A tryptophan lodged between two cysteines marks the binding site on this target, a DSBA-like thioredoxin domain-containing protein from Pseudomonadota.

Target sequence: MPILHYIHDPLCGWCYAASPLVEAAAAAGIAVRLHGGGLWDSPTALPPAKRAMIAQADARIAAMTGQPFGEAYLQGLLRDPATRFHSRPTIAALLAVPEAQALPMLRAIQRAHYVEGQRVIETPVLARLAEGLGVAPAEFLPALEAAPVDRHIETTRGLMQRIGAGGFPTFLVERDGVARPLPHQDCYGNPALFVQRILN

Starting minibinder, 80 residues long: MDLVEFLLSLFSGDDDVRIHEDDDRIRVEYDDDEPEFELLKYGDDGTYHFEFDGYSYSSKDKQVVENIFFFYVFQRIINY

Every structure here is generated by a model, and every effect on binding is predicted from those structures rather than measured. Each candidate makes replacements in the current lead, initially the starting binder, and is compared with it.

What happens with F6->M, F74->W, Q75->E and R76->K together? Computed binding goes down sharply. In the starting binder's second helix, F74 rests against target W14, A57 and R60, Q75 hydrogen-bonds to the backbone of target F168, and R76 meets target G166. F6 only grazes target Q56. The candidate cannot be placed reliably, and no single replacement can be blamed.

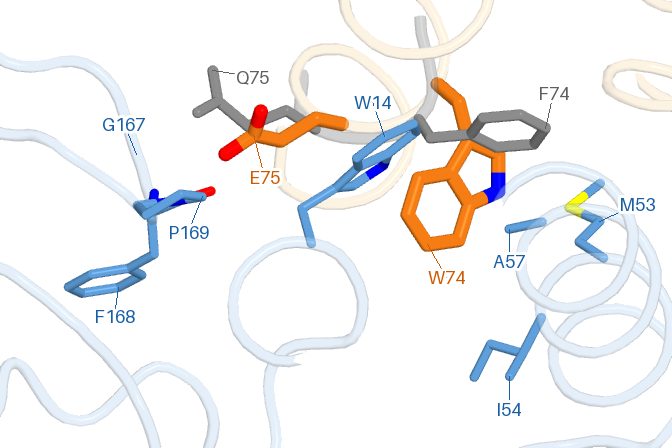
Q75->E and F74->W laid onto the earlier pose, with old side chains gray, new ones orange, and target residues including W14 and F168 blue. These views use one predicted model apiece and draw its polar contacts as dashes; the text goes by what most predictions agree on, which may be fewer bonds.

How does I68->L fare alone? It is expected to give a much weaker binder. I68 sits against target Q185 and D186, whereas the leucine version has no dependable pose. Since the two side chains are equal in size, their branching may matter.

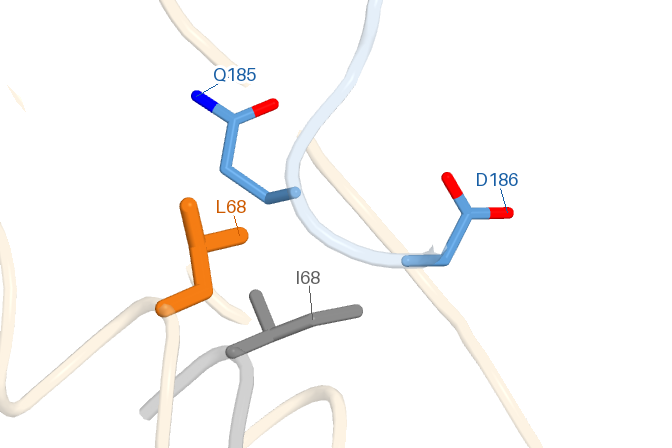
I68->L beside target Q185 and D186.

What about L3->F with G13->L? The pair is predicted to boost binding, and this candidate becomes the current lead. Neither binder position had a steady contact before. Now F3, in the first helix, lies against target R60, and L13, in a loop, reaches target A49. The larger nonpolar side chains plausibly extend the interface, though their contributions cannot be separated. Binder S9 also gains hydrogen bonds to target Q56.

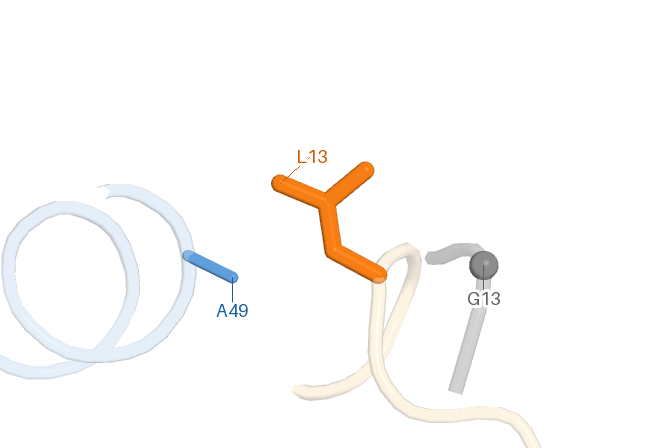
G13->L near target A49, with the old binder laid onto the new pose.

What do M1->D, D14->N, H20->E and Y42->L do? Computed binding goes up, and all four are carried forward. Only position 14 steadily touches the target, meeting its M53 both before and after. A neutral amide may suit that methionine better than a charge does, but the contacts offer no clear explanation.

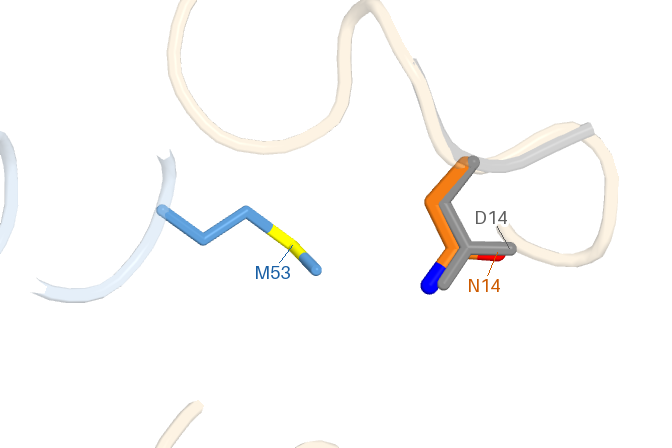
D14->N beside target M53.

How do Y55->N, Y57->R, N67->Y and F74->I compare? This candidate is far inferior by the score. The two strand tyrosines lay against target Q185 and D186, but N55 loses contact and R57 only brushes the surface. Y67 still meets target M64, while position 74 trades target M53 for W14. Losing the aromatic rings is one possible cause.

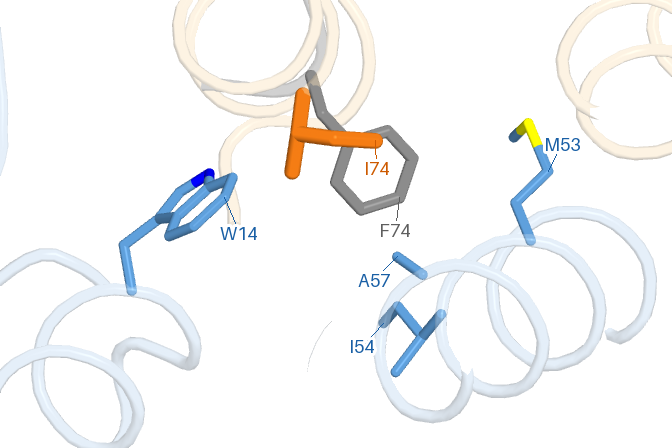
F74->I among target W14, M53, I54 and A57.

What follows from I68->R with F74->V? Computed binding is about level, so the current lead stays. R68 keeps the contact with target Q185 and forms a salt bridge with target D186, while V74 meets target W14 instead of M53 and A57. Binder Y55 and Y57 lose contacts, so gains and losses may cancel.

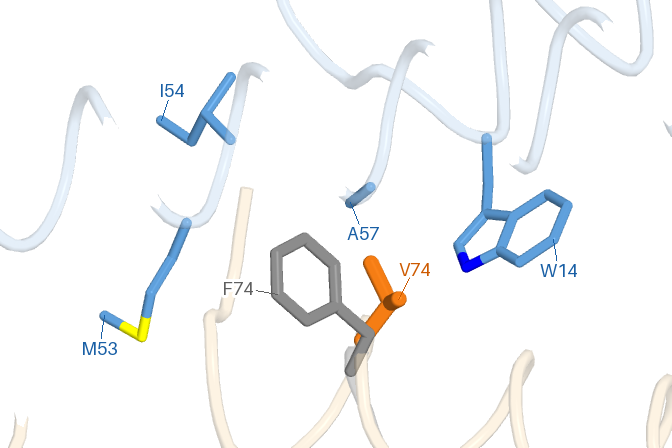
F74->V among target W14, M53, I54 and A57.

What does F11->L do in the first helix? It is predicted to diminish binding greatly. F11 presses against target M53, a favorable pairing of aromatic ring and sulfur-bearing side chain. The smaller leucine makes no lasting contact, and binder S9 and L10 lose backbone hydrogen bonds to target Q56.

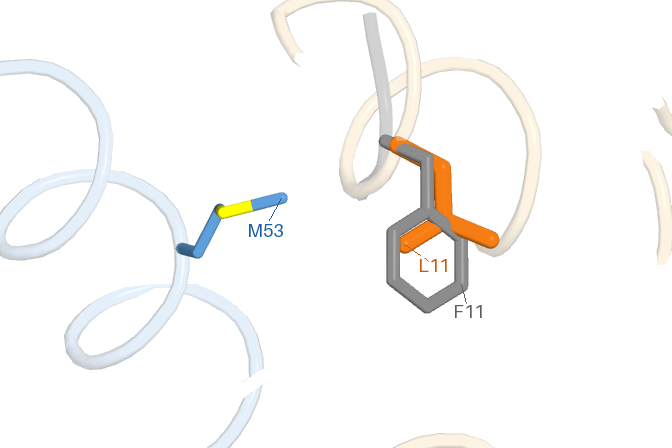
F11->L beside target M53.

What comes of L10->G with D53->N? A much weaker binder is expected. L10 touched target M53 and made a backbone hydrogen bond to target Q56, but glycine scarcely reaches the methionine and loses the bond. Binder position 53 has no steady contact either way, so the likelier cause is glycine, which removes packing and tends to loosen helices.

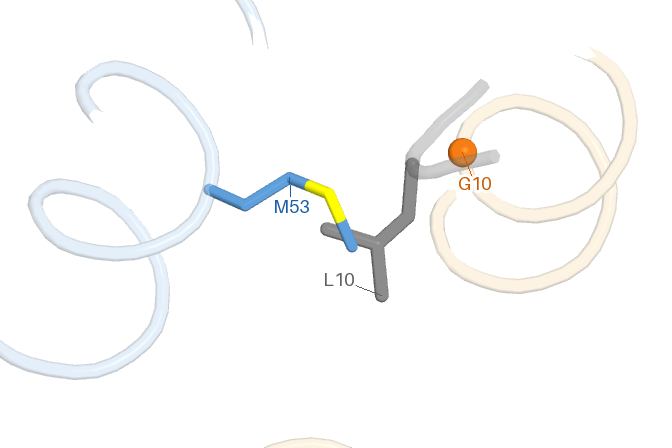
L10->G near target M53, with the old binder laid onto the new pose.

How does the design respond to F6->Q? Computed binding drops steeply. The ring lay against target R60, and glutamine hydrogen-bonds to that arginine instead. Binder F70 and F71 also lose contact with target M64 and H184, respectively. The polar link seems a poor substitute for a broad aromatic face.

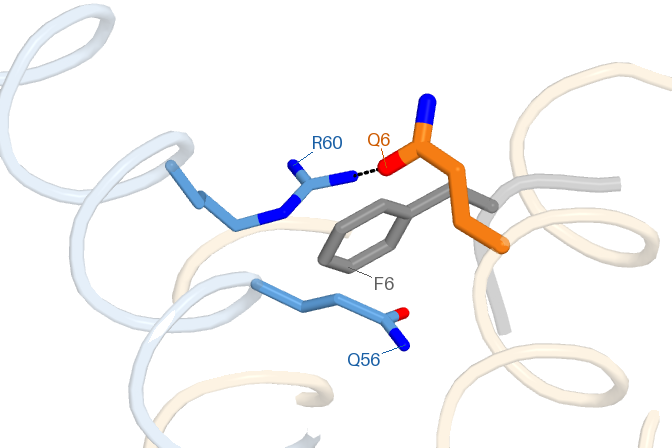
F6->Q near target Q56 and R60.

What is the effect of Y72->R? By the score, the candidate is far inferior. Y72 both leans on target Q185 and hydrogen-bonds to it, while arginine merely skims target G166 and G167. The flexible, charged chain apparently cannot fill the ring's place.

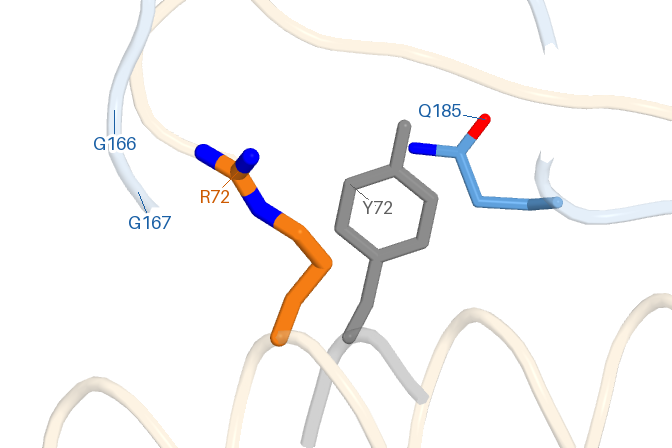
Y72->R near target G166, G167 and Q185.

What if F6->M and I68->L are combined? They are predicted to diminish binding substantially. M6 keeps little of the ring's contact with target R60, and L68 retains target Q185 but loses D186. This fits the earlier result for I68->L alone and leaves methionine's share uncertain.

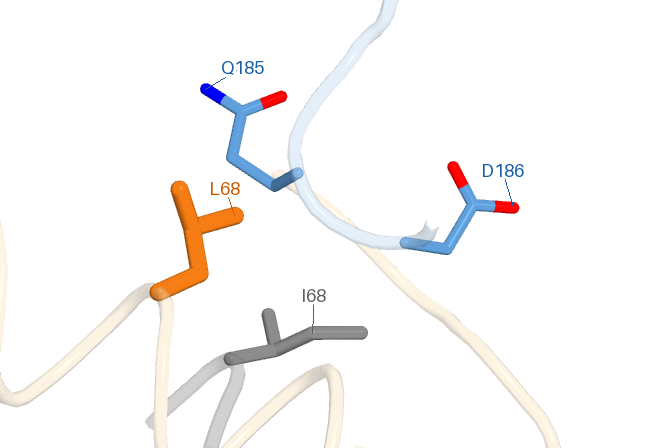
I68->L with target Q185 and D186.

How do R76->D and I78->L play out late in the second helix? Computed binding falls a long way. D76 gives up the contact with target G166. L78 still touches target M53 and adds I54, but loses both the packing and the backbone hydrogen bond at target K50. Either the charge reversal or the altered branching could unsettle this end of the helix.

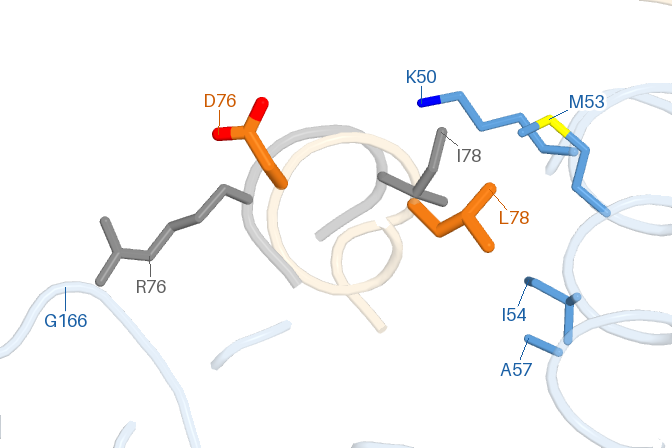
I78->L and R76->D near target K50, M53, I54 and G166.

What does F74->T bring? The candidate is superior by the score and becomes the current lead. Phenylalanine lay against target M53 and A57, whereas threonine hydrogen-bonds to target W14. Its hydroxyl is a natural partner for the indole NH, and its small size may help binder F70 make a new contact with target I61.

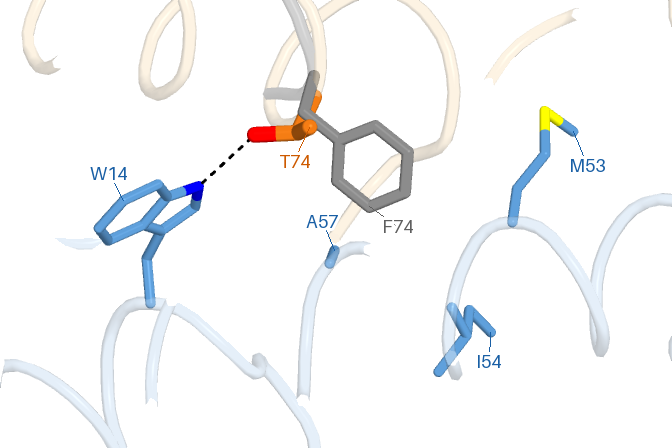
F74->T among target W14, M53, I54 and A57.

How does F11->L behave with T74 in place? It is again expected to give a weaker binder, though the drop is smaller. The contact with target M53 disappears as before, supporting the inference that this position needs the reach of the ring.

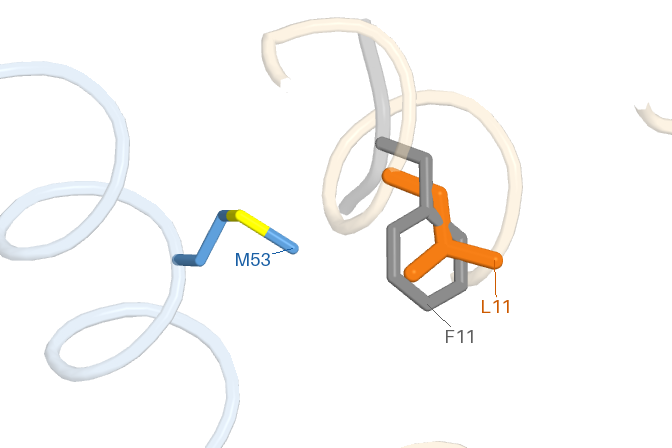
F11->L next to target M53.

What results from L10->M, F70->A, F71->N and Q75->E? Computed binding goes down heavily, and the binder shifts on the target. F70 covered target W14, A57, R60, I61 and M64, while alanine hardly reaches R60. N71 loses the ring's contacts with target W14, P169 and H184, M10 leaves target M53, and E75 loses the backbone bond to target F168. N71 and E75 form new hydrogen bonds, including to target Q185, but these apparently cannot repay the lost packing.

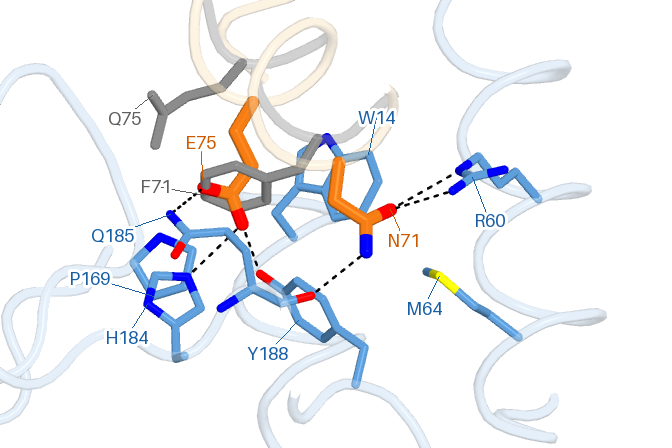
F71->N and Q75->E near target W14, R60, H184, Q185 and Y188.

What happens with Y72->F? Computed binding is essentially unchanged, and the current lead keeps its tyrosine. Phenylalanine still rests on target Q185 without the hydrogen bond. Taken with Y72->R, this suggests that the ring matters more than the hydroxyl.

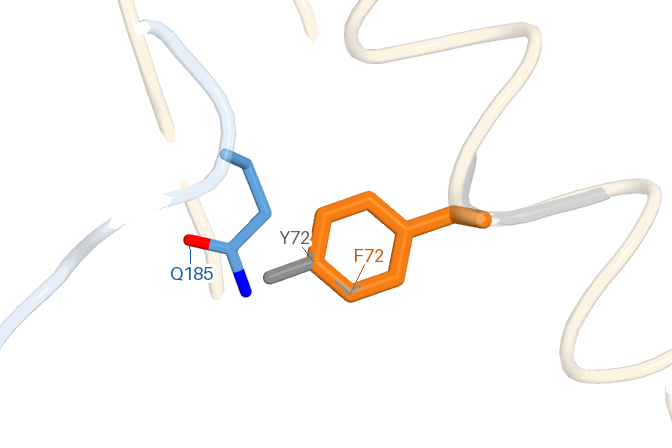
Y72->F beside target Q185.

How do S9->T, N67->G, F71->D and Y72->W fare? This candidate is far inferior by the score and has no reliable pose. The original residues engaged target Q56, M64 and the patch around W14 and Q185. Putting a charge in the seat of binder F71 is a plausible cause, but no replacement is isolated.

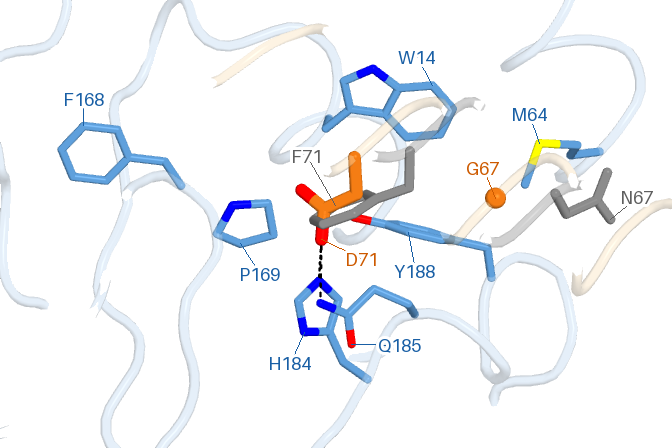
F71->D and N67->G near target W14, M64, P169 and Y188.

What does T74->M change? It is predicted to diminish binding. Methionine touches target W14 and A57 but lacks threonine's hydrogen bond. As the comparison with phenylalanine also suggests, a small polar group seems to suit this spot better than nonpolar bulk.

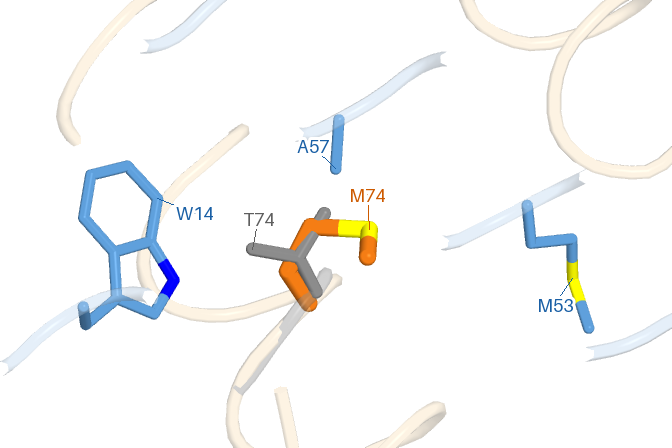
T74->M among target W14, M53 and A57.

The best design overall carries M1->D, L3->F, G13->L, D14->N, H20->E, Y42->L and F74->T. Its interface is modelled with confidence, and it is expected to be a much stronger binder than the start.

Final sequence: DDFVEFLLSLFSLNDDVRIEEDDDRIRVEYDDDEPEFELLKLGDDGTYHFEFDGYSYSSKDKQVVENIFFFYVTQRIINY

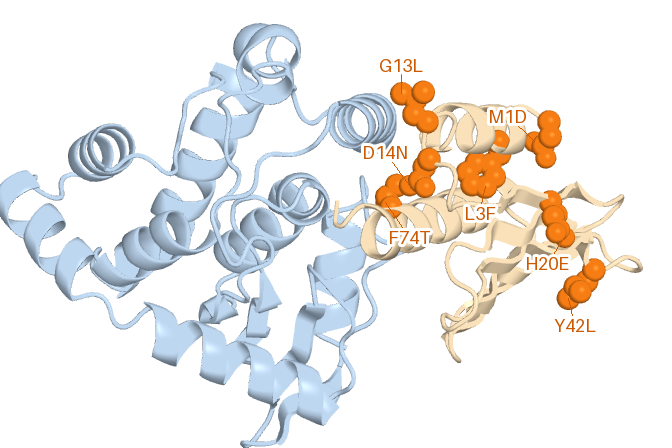
The whole final complex, with the target pale blue, the binder pale orange, and side chains that differ from the start as orange spheres.

The predictions favor a binder that surrounds target W14 with aromatic rings at 70, 71 and 80 and a small hydrogen-bonding threonine at 74. Against target Q185 and D186, they favor tyrosine or phenylalanine at 72 and isoleucine at 68, with arginine tolerated there alongside V74. The first helix does best with phenylalanines at 6 and 11, facing target R60 and M53. Grouped replacements lend less certain support to binder F3, L10, L13, Y57, Q75 and I78. The same caution applies to F70 and F71, while the case for Y80 rests on contacts alone.

The predictions argue against leucine at 11 or 68, glutamine at 6, arginine at 72 and methionine at 74. Outside position 74, they discourage trading an interface ring for a smaller or polar side chain, even when new hydrogen bonds appear.